# A nanobody against a YfiR family protein

The target is a YfiR family protein from *Thalassobaculum*.

Target sequence: MALASLLATGAVAHPDDDPKAAAVKAAFVYNFAKFATWPARRFLSPSAPVILCVRGDDLEWRALRPLTEKQIGEHPVEVRVLDADMPVDACHIFFSSEFVSGGSLRDALATASRYAVLMVSDMPGFASLGGHIGLVQDHNRLRFQVNLDSVTRTGVKLSSKLLQLAEIVGPASQ

Starting nanobody, numbered sequentially rather than by an antibody scheme: QVQLQESGGGLVQAGGSLRLSCAASGSLTSIDIVGWYRQAPGKQREFVAISYLGLPNYAGSVKGRFTISRDNAKNTVYLQMNSLEPEDTAVYYCNVDAGFGEYWGQGTQVTVSA

Backbone model:
């Protein structure tokens, strides 16, 4: 009889089916938002949402979506999934795995500087290329790099508590 | 530094229940991610359940039968296992991840007899 095969088919884990890697990224993004301070003009009221935007594949946005149940101070967290061509100017923090170095990254960084948007990606070299916060897999642990000059140009401030845990990287021209 | 000690494993007949506990030596309130993994003989360690930011997620094979929870006041993570099947036989490991450190327990054996 095929009873054991029926129980196993829904449970067969693909190596990428473990949600831990995406959950760790979501926890990091939540903590980045928790330790960031935006210019006051980015909030319509003291209880206006912190808007977390995601552009990426199903796993990233699915892991980030439950953050709508959280708050940062008095700000509820709002998660928005953006199509590839939608602007990020309403976002407080933006995560994407889909940056390509060059034009699209430059356009995103220009928008981030204008609207005080914190940019986060796990794209290789993201922070070194001028991105704000890059997630880096270091053996079996996730770590992060901060390009402090790029962040400073946005007007977003990162807590010294967060920066103590970061690898600080230099300007993209170096 | 967090040290983890699992308990609650044992032998149970199919259809039975067990509750695994994982006692942590440090405070769990600073830990965003807690989880359970298992390893059957001759197989790779596989995901069972995770709770991050207070939100649970389960492997498909255990969804509806297993429940992860934690009690931060007692620094303990739990796995309630109902409707156990012989295929659930494995060593079960507690895992916590504080973002800056990942910690594993030593494991507790669960054996489900037909």
């Amino acid at each position: 009889m095929a009873l054991a095969s029926l129980l196993a088919t829904g449970a067969v884990a693909h190596p990428d089916d473990d949600p831990k890697a995406a959950a760790v990224k979501a926890a990091f993004v939540y903590n980045f938002a928790k330790f960031a301070t935006w210019p006051a003009r980015r909030f319509l009221s003291p209880s206006a949402p912190v808007i977390l935007c995601v552009r990426g594949d199903d796993l990233e946005w699915r892991a980030l979506r439950p953050l709508t149940e959280k708050q940062i101070g008095e700000h509820p967290v709002e998660v928005r999934v953006l199509d590839a061509d939608m602007p990020v100017d309403a976002c407080h923090i933006f995560f994407s795995s889909e940056f390509v170095s060059g034009g699209s990254l430059r356009d995103a960084l220009a928008t981030a500087s204008r609207y005080a948007v914190l940019m986060v990606s796990d794209m290789p070299g993201f922070a070194s290329l001028g991105g704000h916060i890059g997630l880096v897999q270091d053996h079996n642990r996730l770590r992060f790099q901060v390009n402090l000059d790029s962040v400073t140009r946005t007007g977003v401030k990162l807590s010294s508590k967060l920066l103590q845990l970061a690898e600080i990287v230099g300007p993209a021209s170096q | 530094q967090v040290q983890l000690q699992e308990s609650g494993g044992g032998l149970v007949q199919a259809g039975g229940s067990l509750r695994l506990s994982c006692a942590a030596s440090g405070s769990l309130t600073s830990i965003d991610i807690v989880g359970w993994y298992r390893q059957a003989p001759g197989k790779q360690r596989e995901f069972v359940a995770i709770s991050y930011l207070g939100l649970p997620n389960y492997a498909g094979s255990v969804k509806g039968r297993f429940t992860i929870s934690r009690d931060n006041a007692k620094n303990t993570v739990y796995l309630q296992m109902n409707s156990l099947e012989p295929e659930d036989t494995a060593v079960y490991y507690c895992n916590v991840d504080a973002g800056f450190g990942e910690y594993w327990g030593q494991g507790t054996q669960v054996t489900v007899s037909a």

All structures and outcomes here are computed predictions, and none has been checked by experiment.

## CDR3 beside target Lys20

The first mutant changes binder Glu102 to Leu, and the modelled interface deteriorates. Glu102, in CDR3, forms a salt bridge with Lys20 on a target helix. Leucine offers no charge to pair with the lysine, and the mutant cannot be placed reliably on the target. The ion pair probably helps to locate the binder, and the starting sequence remains the working design.

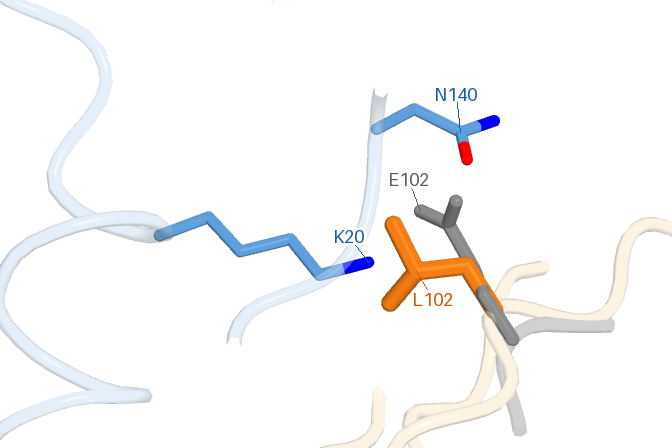
Binder Glu102 to Leu, overlaid on the earlier pose near target Lys20 and Asn140, with the old side chain gray, the new one orange and target residues blue. Each close-up shows one of several predicted models, with close polar atoms joined by dashes; the text counts only contacts that most of the models share.

Changing binder Asp97 to Val, also in CDR3, is predicted to strengthen binding greatly. Asp97 lies against target Lys20 and forms its own salt bridge with it, whereas valine only grazes target Lys20 and Val24. Elsewhere, binder Asp32 gains contact with target Ala27, and binder Phe100 with target Phe35. Burying a carboxylate means stripping away its water, so with other polar partners available to the lysine, a small nonpolar residue may fit here at lower cost. Val97 enters the working design.

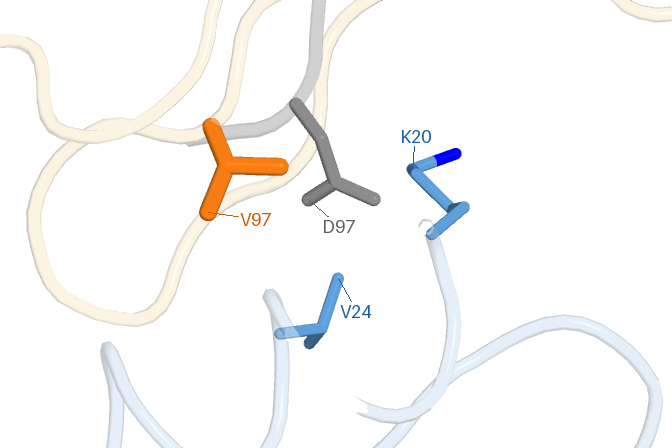
Binder Asp97 to Val, with target Lys20 and Val24.

## Contacts across CDR2 and CDR3

The next mutant combines binder Asn57 to Trp in CDR2 with Phe100 to Lys in CDR3, and it scores above the working design. Asn57 meets only target Pro19, while the broad indole of tryptophan also reaches Leu59, Arg62 and Ala63. Binder Phe100 occupies a largely hydrophobic patch made of target Phe28, Asn31, Phe32, Phe35, Phe144 and Leu165. Lysine gives this up and merely brushes target Arg141.

The binder also shifts on the target. Its Leu53 gains contact with target Ala27 and Tyr30 and a backbone hydrogen bond to Lys70. Meanwhile, binder Asp32 leaves target Ala27 and Asn31, and binder Ile50 leaves target Lys20. A better seating of CDR2 may outweigh these losses, but neither replacement can be credited alone. Both are carried forward.

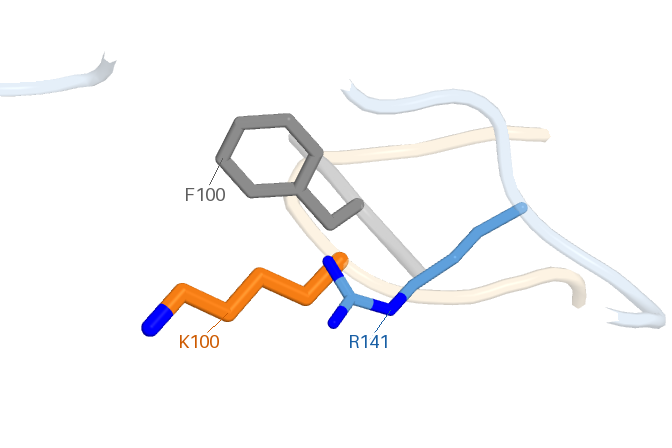
Binder Phe100 to Lys near target Arg141, with the old binder overlaid on the new pose.

Binder Asn95 to Tyr, in CDR3, is expected to hurt. The asparagine hydrogen bonds to target Lys20, whereas the tyrosine simply rests against it. The lysine also loses its contact with binder Val97 and its salt bridge with binder Glu102, which suggests that the bulky ring disturbs the whole arrangement. New contacts from binder Tyr52 to target Ala26, and from binder Leu55 to target Leu67 and Glu69, apparently do not compensate. Asn95 stays.

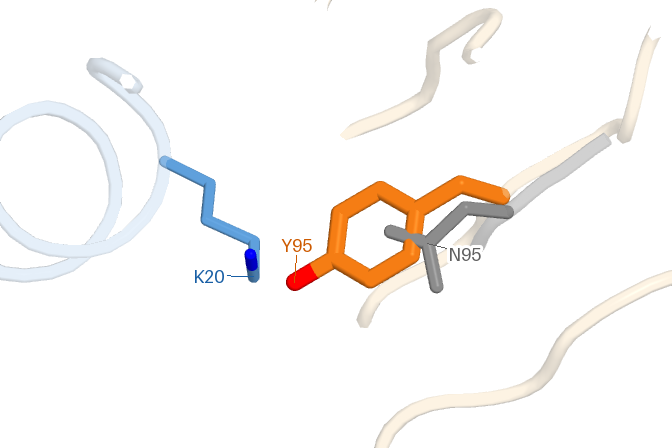
Binder Asn95 to Tyr, with target Lys20.

## The helical surface around target Ala23 and Ala63

With binder Ile33 to Phe in CDR1 and Tyr52 to Leu in CDR2, the modelled interface deteriorates sharply. Ile33 sits against target Ala23 and Val24. Binder Tyr52 covers target Ala23 and Ala63 and hydrogen bonds to the backbone of Ala63. The mutant has no dependable docked position. Crowding at 33 and loss of the hydroxyl at 52 are both plausible causes, and neither replacement is kept.

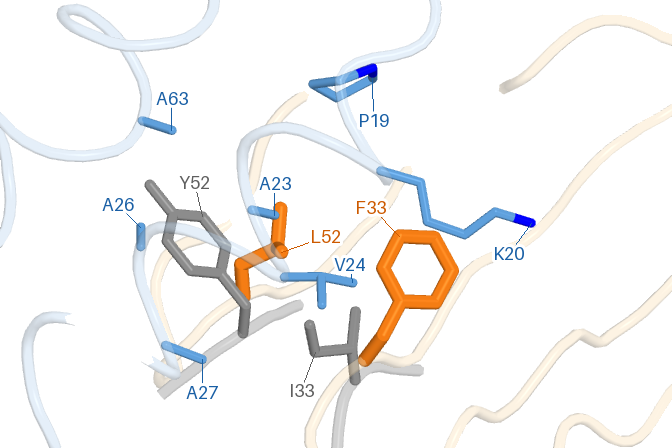
Binder Ile33 to Phe and Tyr52 to Leu, overlaid on the earlier pose near target Ala23, Val24 and Ala63.

On its own, binder Tyr52 to Trp scores far below the working design. The binding geometry again becomes uncertain, so no new contacts can be assigned. Alanines let a partner come close to a helix backbone, and the larger indole probably cannot reproduce the way tyrosine fits over target Ala23 while bonding to Ala63. Tyr52 is retained.

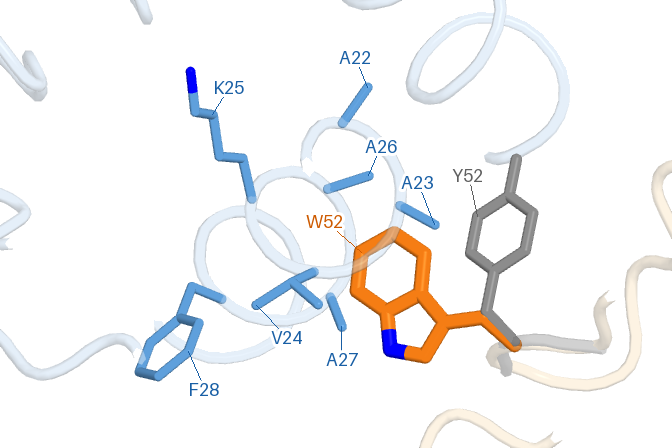
Binder Tyr52 to Trp, overlaid on the earlier pose beside the target stretch from Ala22 to Phe28.

Binder Trp57 to Asp leaves predicted binding about the same. The indole's spread over target Pro19, Leu59, Arg62 and Ala63 gives way to a salt bridge with Arg62, which also gains a hydrogen bond to the backbone of binder Tyr58. Binder Ile50 moves from target Pro19 to Lys20, binder Leu55 reaches target Glu69, and binder Ile33 loses target Ala23. Charge pairing and broad packing seem to be comparable ways of using this site. The working design keeps Trp57.

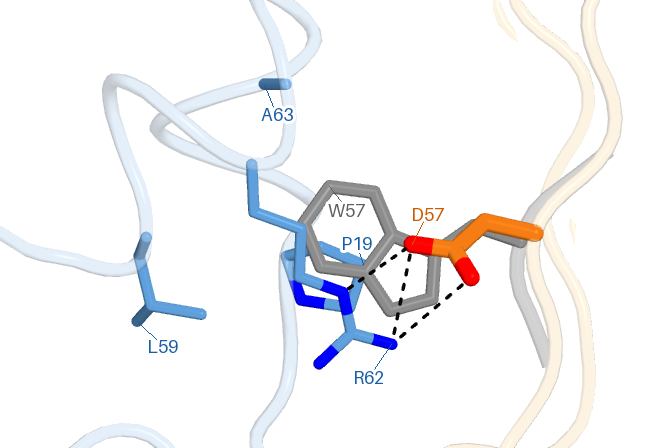
Binder Trp57 to Asp, with target Pro19, Leu59, Arg62 and Ala63.

The replacement of binder Tyr52 to Phe is predicted to weaken binding severely. Phenylalanine preserves the ring and lacks only the hydroxyl, yet the model finds no convincing placement for the mutant. This points to the hydrogen bond with the backbone of target Ala63 as an anchor, since such a bond can fix orientation in a way that nonpolar contact often cannot. The tyrosine stays.

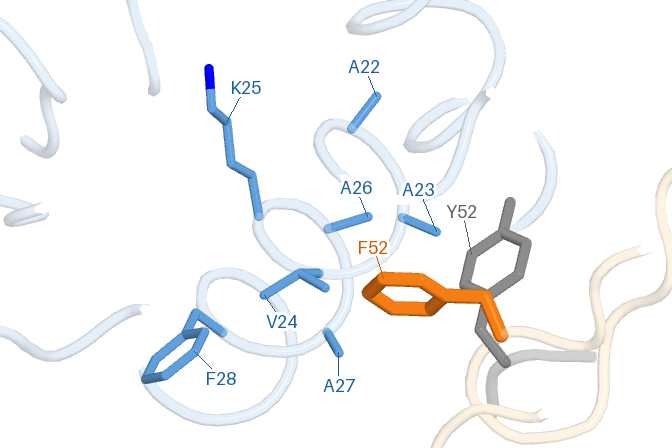
Binder Tyr52 to Phe, overlaid on the earlier pose beside target residues including Ala23, Ala26 and Ala27.

## The edge at target Arg141 and the surface around Pro19

Binder Lys100 to Glu scores far below the working design. The lysine makes only glancing contact with target Arg141, and the glutamate finds no lasting partner, while binder Ile33 slips off target Ala23. These small changes do not explain so large a loss, particularly as an acid might be expected to suit a nearby arginine. Lys100 remains.

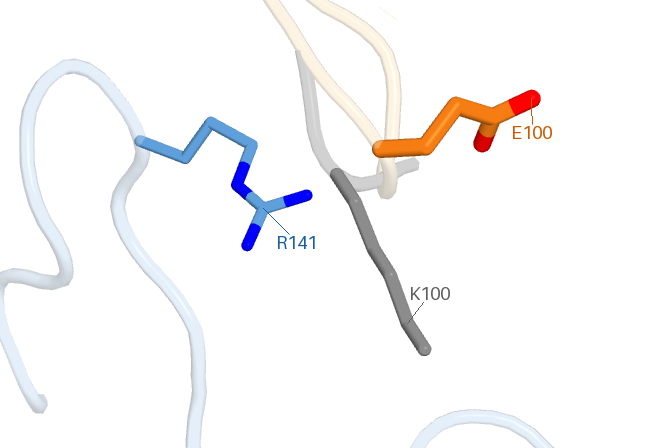
Binder Lys100 to Glu near target Arg141, with the old binder overlaid on the new pose.

Pairing binder Ile33 to Thr with Trp57 to Asn is expected to hurt greatly. Ile33 supplies nonpolar contact with target Ala23 and Val24, and Trp57 spans target Pro19 and the helix bearing Arg62. With smaller, more polar residues at both sites, the binder has no well-defined position. Asn57 is compatible with docking in earlier designs, which casts some suspicion on Thr33, but the effects are not separated. Both replacements are dropped.

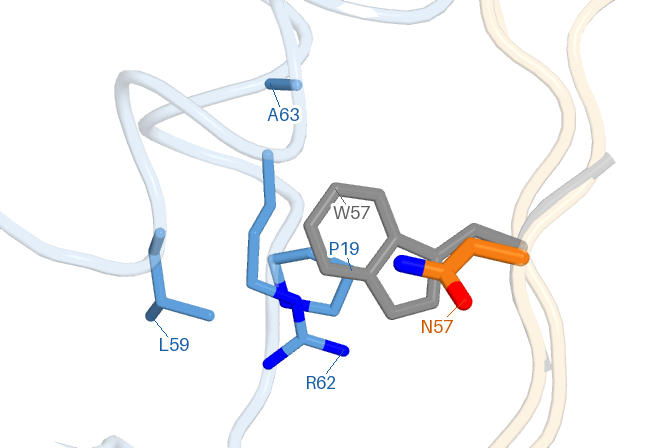
Binder Trp57 to Asn, overlaid on the earlier pose near target Pro19, Leu59, Arg62 and Ala63.

When the replacement is binder Ile50 to Thr, in CDR2, the modelled interface deteriorates greatly. Isoleucine lies against the nonpolar ring of target Pro19, which threonine hardly reaches. Binder Asn95 also loses its hydrogen bond to target Lys20, although binder Leu55 gains target Leu67. Both side chains branch at the same carbon, so the likely difference is the extra length and hydrophobicity of isoleucine. Ile50 is kept.

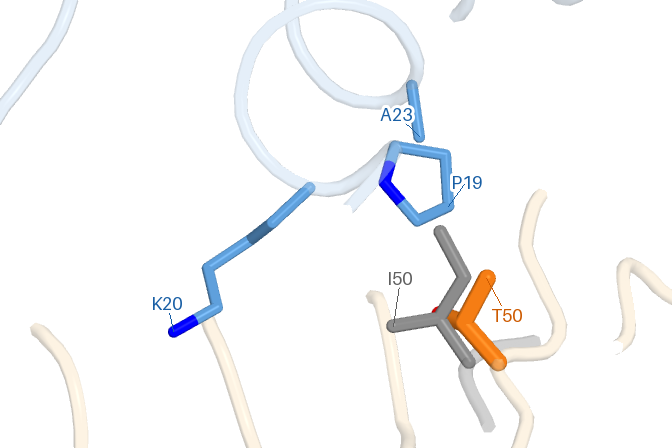
Binder Ile50 to Thr, with target Pro19, Lys20 and Ala23.

A mutant carrying binder Ile31 to Leu in CDR1 and Lys100 to Gln scores about level with the working design. Leu31 meets target Asn31 more fully than isoleucine does, and Gln100 skims target Arg141 much as lysine does. Unless the two effects cancel, position 100 does not need a positive charge, and the glutamate result may reflect a penalty for negative charge. Neither replacement is adopted.

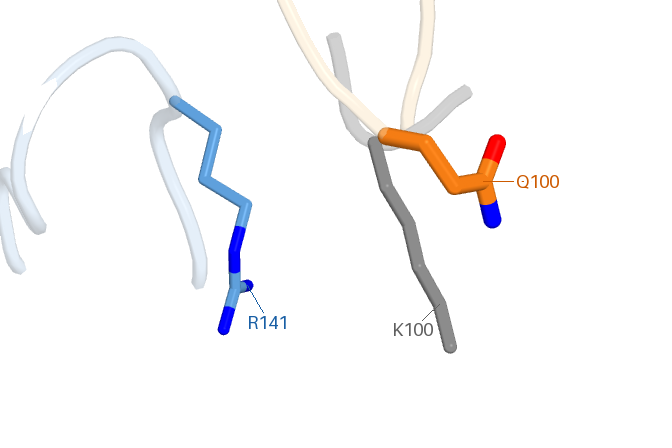
Binder Lys100 to Gln, with target Arg141.

## CDR2 along target Ala63 to Lys70

Together, binder Tyr52 to Asn and Asn95 to Ile are predicted to weaken binding greatly. Asn52 still touches target Ala23 and bonds to the backbone of Ala63, but lacks the ring's packing against Ala63. Binder Ile95 lies against target Lys20 without the former hydrogen bond. Binder Ile50 trades target Pro19 for Lys20, and binder Leu53 gains packing with target Leu67 and Lys70. Either replacement could be responsible, but preserving the bond to Ala63 is evidently not enough in this mutant. The working design is unchanged.

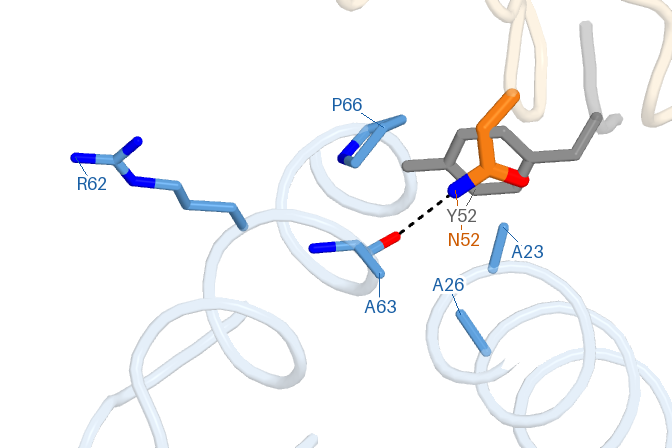
Binder Tyr52 to Asn, with target Ala23, Ala26, Arg62, Ala63 and Pro66.

Binder Leu53 to Ile with Leu55 to Tyr makes little difference to the modelled interface. Ile53 keeps the contact with target Ala27 and exchanges Tyr30 for Leu67. Its hydrogen bond to target Lys70 survives, as is reasonable for a bond made by the main chain. Binder Tyr55, despite its size, rests only on target Pro66, just as leucine does. Both leucines stay in the working design.

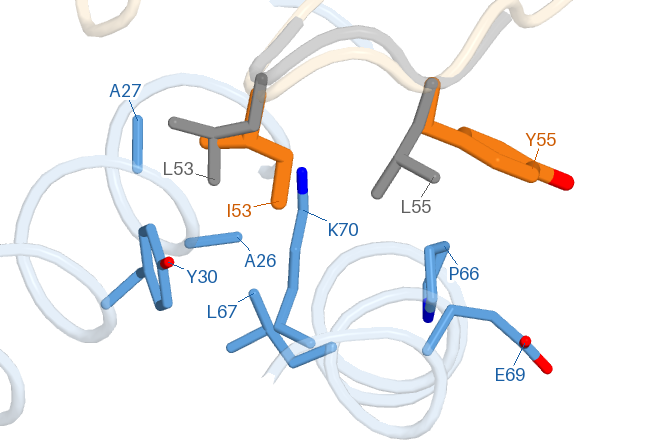
Binder Leu53 to Ile and Leu55 to Tyr, with target residues including Ala27, Tyr30, Pro66, Leu67 and Lys70.

With binder Leu55 to Phe, the modelled interface improves. The phenyl ring keeps leucine's contact with target Pro66 and extends over Leu67, Glu69 and Lys70. Even charged residues have nonpolar stretches on which a ring can lie, and this wider coverage probably accounts for the gain. Tyrosine does not spread in the same way, perhaps because of its hydroxyl or the accompanying Ile53. Phe55 is carried forward.

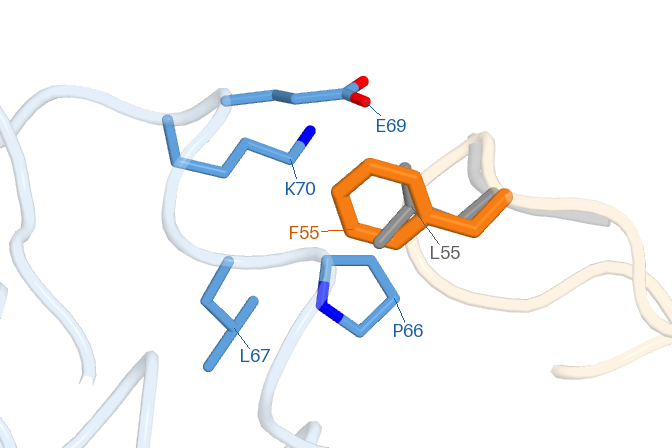
Binder Leu55 to Phe, with target Pro66, Leu67, Glu69 and Lys70.

## The whole interface

The best design overall carries Leu55 to Phe, Asn57 to Trp, Asp97 to Val and Phe100 to Lys. It scores far above the starting nanobody, and its interface is predicted with confidence.

Final sequence: QVQLQESGGGLVQAGGSLRLSCAASGSLTSIDIVGWYRQAPGKQREFVAISYLGFPWYAGSVKGRFTISRDNAKNTVYLQMNSLEPEDTAVYYCNVVAGKGEYWGQGTQVTVSA

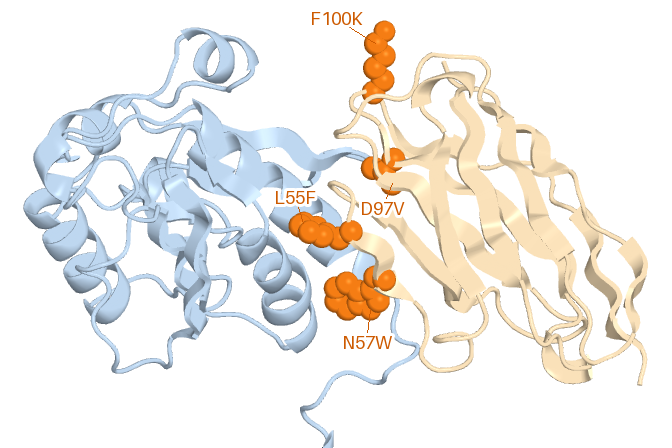
The final complex, with the target pale blue, the binder pale orange and the side chains that differ from the start as orange spheres.

The predictions favor a binder that lays CDR2 across the target's helices. Binder Tyr52 supplies both a ring and a hydrogen bond to the backbone of target Ala63. Around it, the favored side chains are hydrophobic: Ile50 on target Pro19, Ile33 on target Ala23 and Val24, an aliphatic residue at 53 on target Ala27, and Phe55 along the stretch from target Pro66 to Lys70. Position 57 accepts either tryptophan for packing or aspartate for pairing with target Arg62.

Target Lys20 is best served in these models by binder Asn95 and Glu102 as polar partners, with a small nonpolar residue at 97. The binder's framework adds contacts, none tested by replacement: Tyr37, Phe47, Gly60 and Ser61, along with Ala59 of CDR2, meet the target segment from Pro15 to Lys20.

The predictions argue against replacing binder Tyr52, even with another aromatic residue, against threonine at 50, and against exchanging the polar groups at 95 and 102 for bulky or nonpolar ones. At position 100 they tolerate lysine and apparently glutamine, but strongly disfavor glutamate.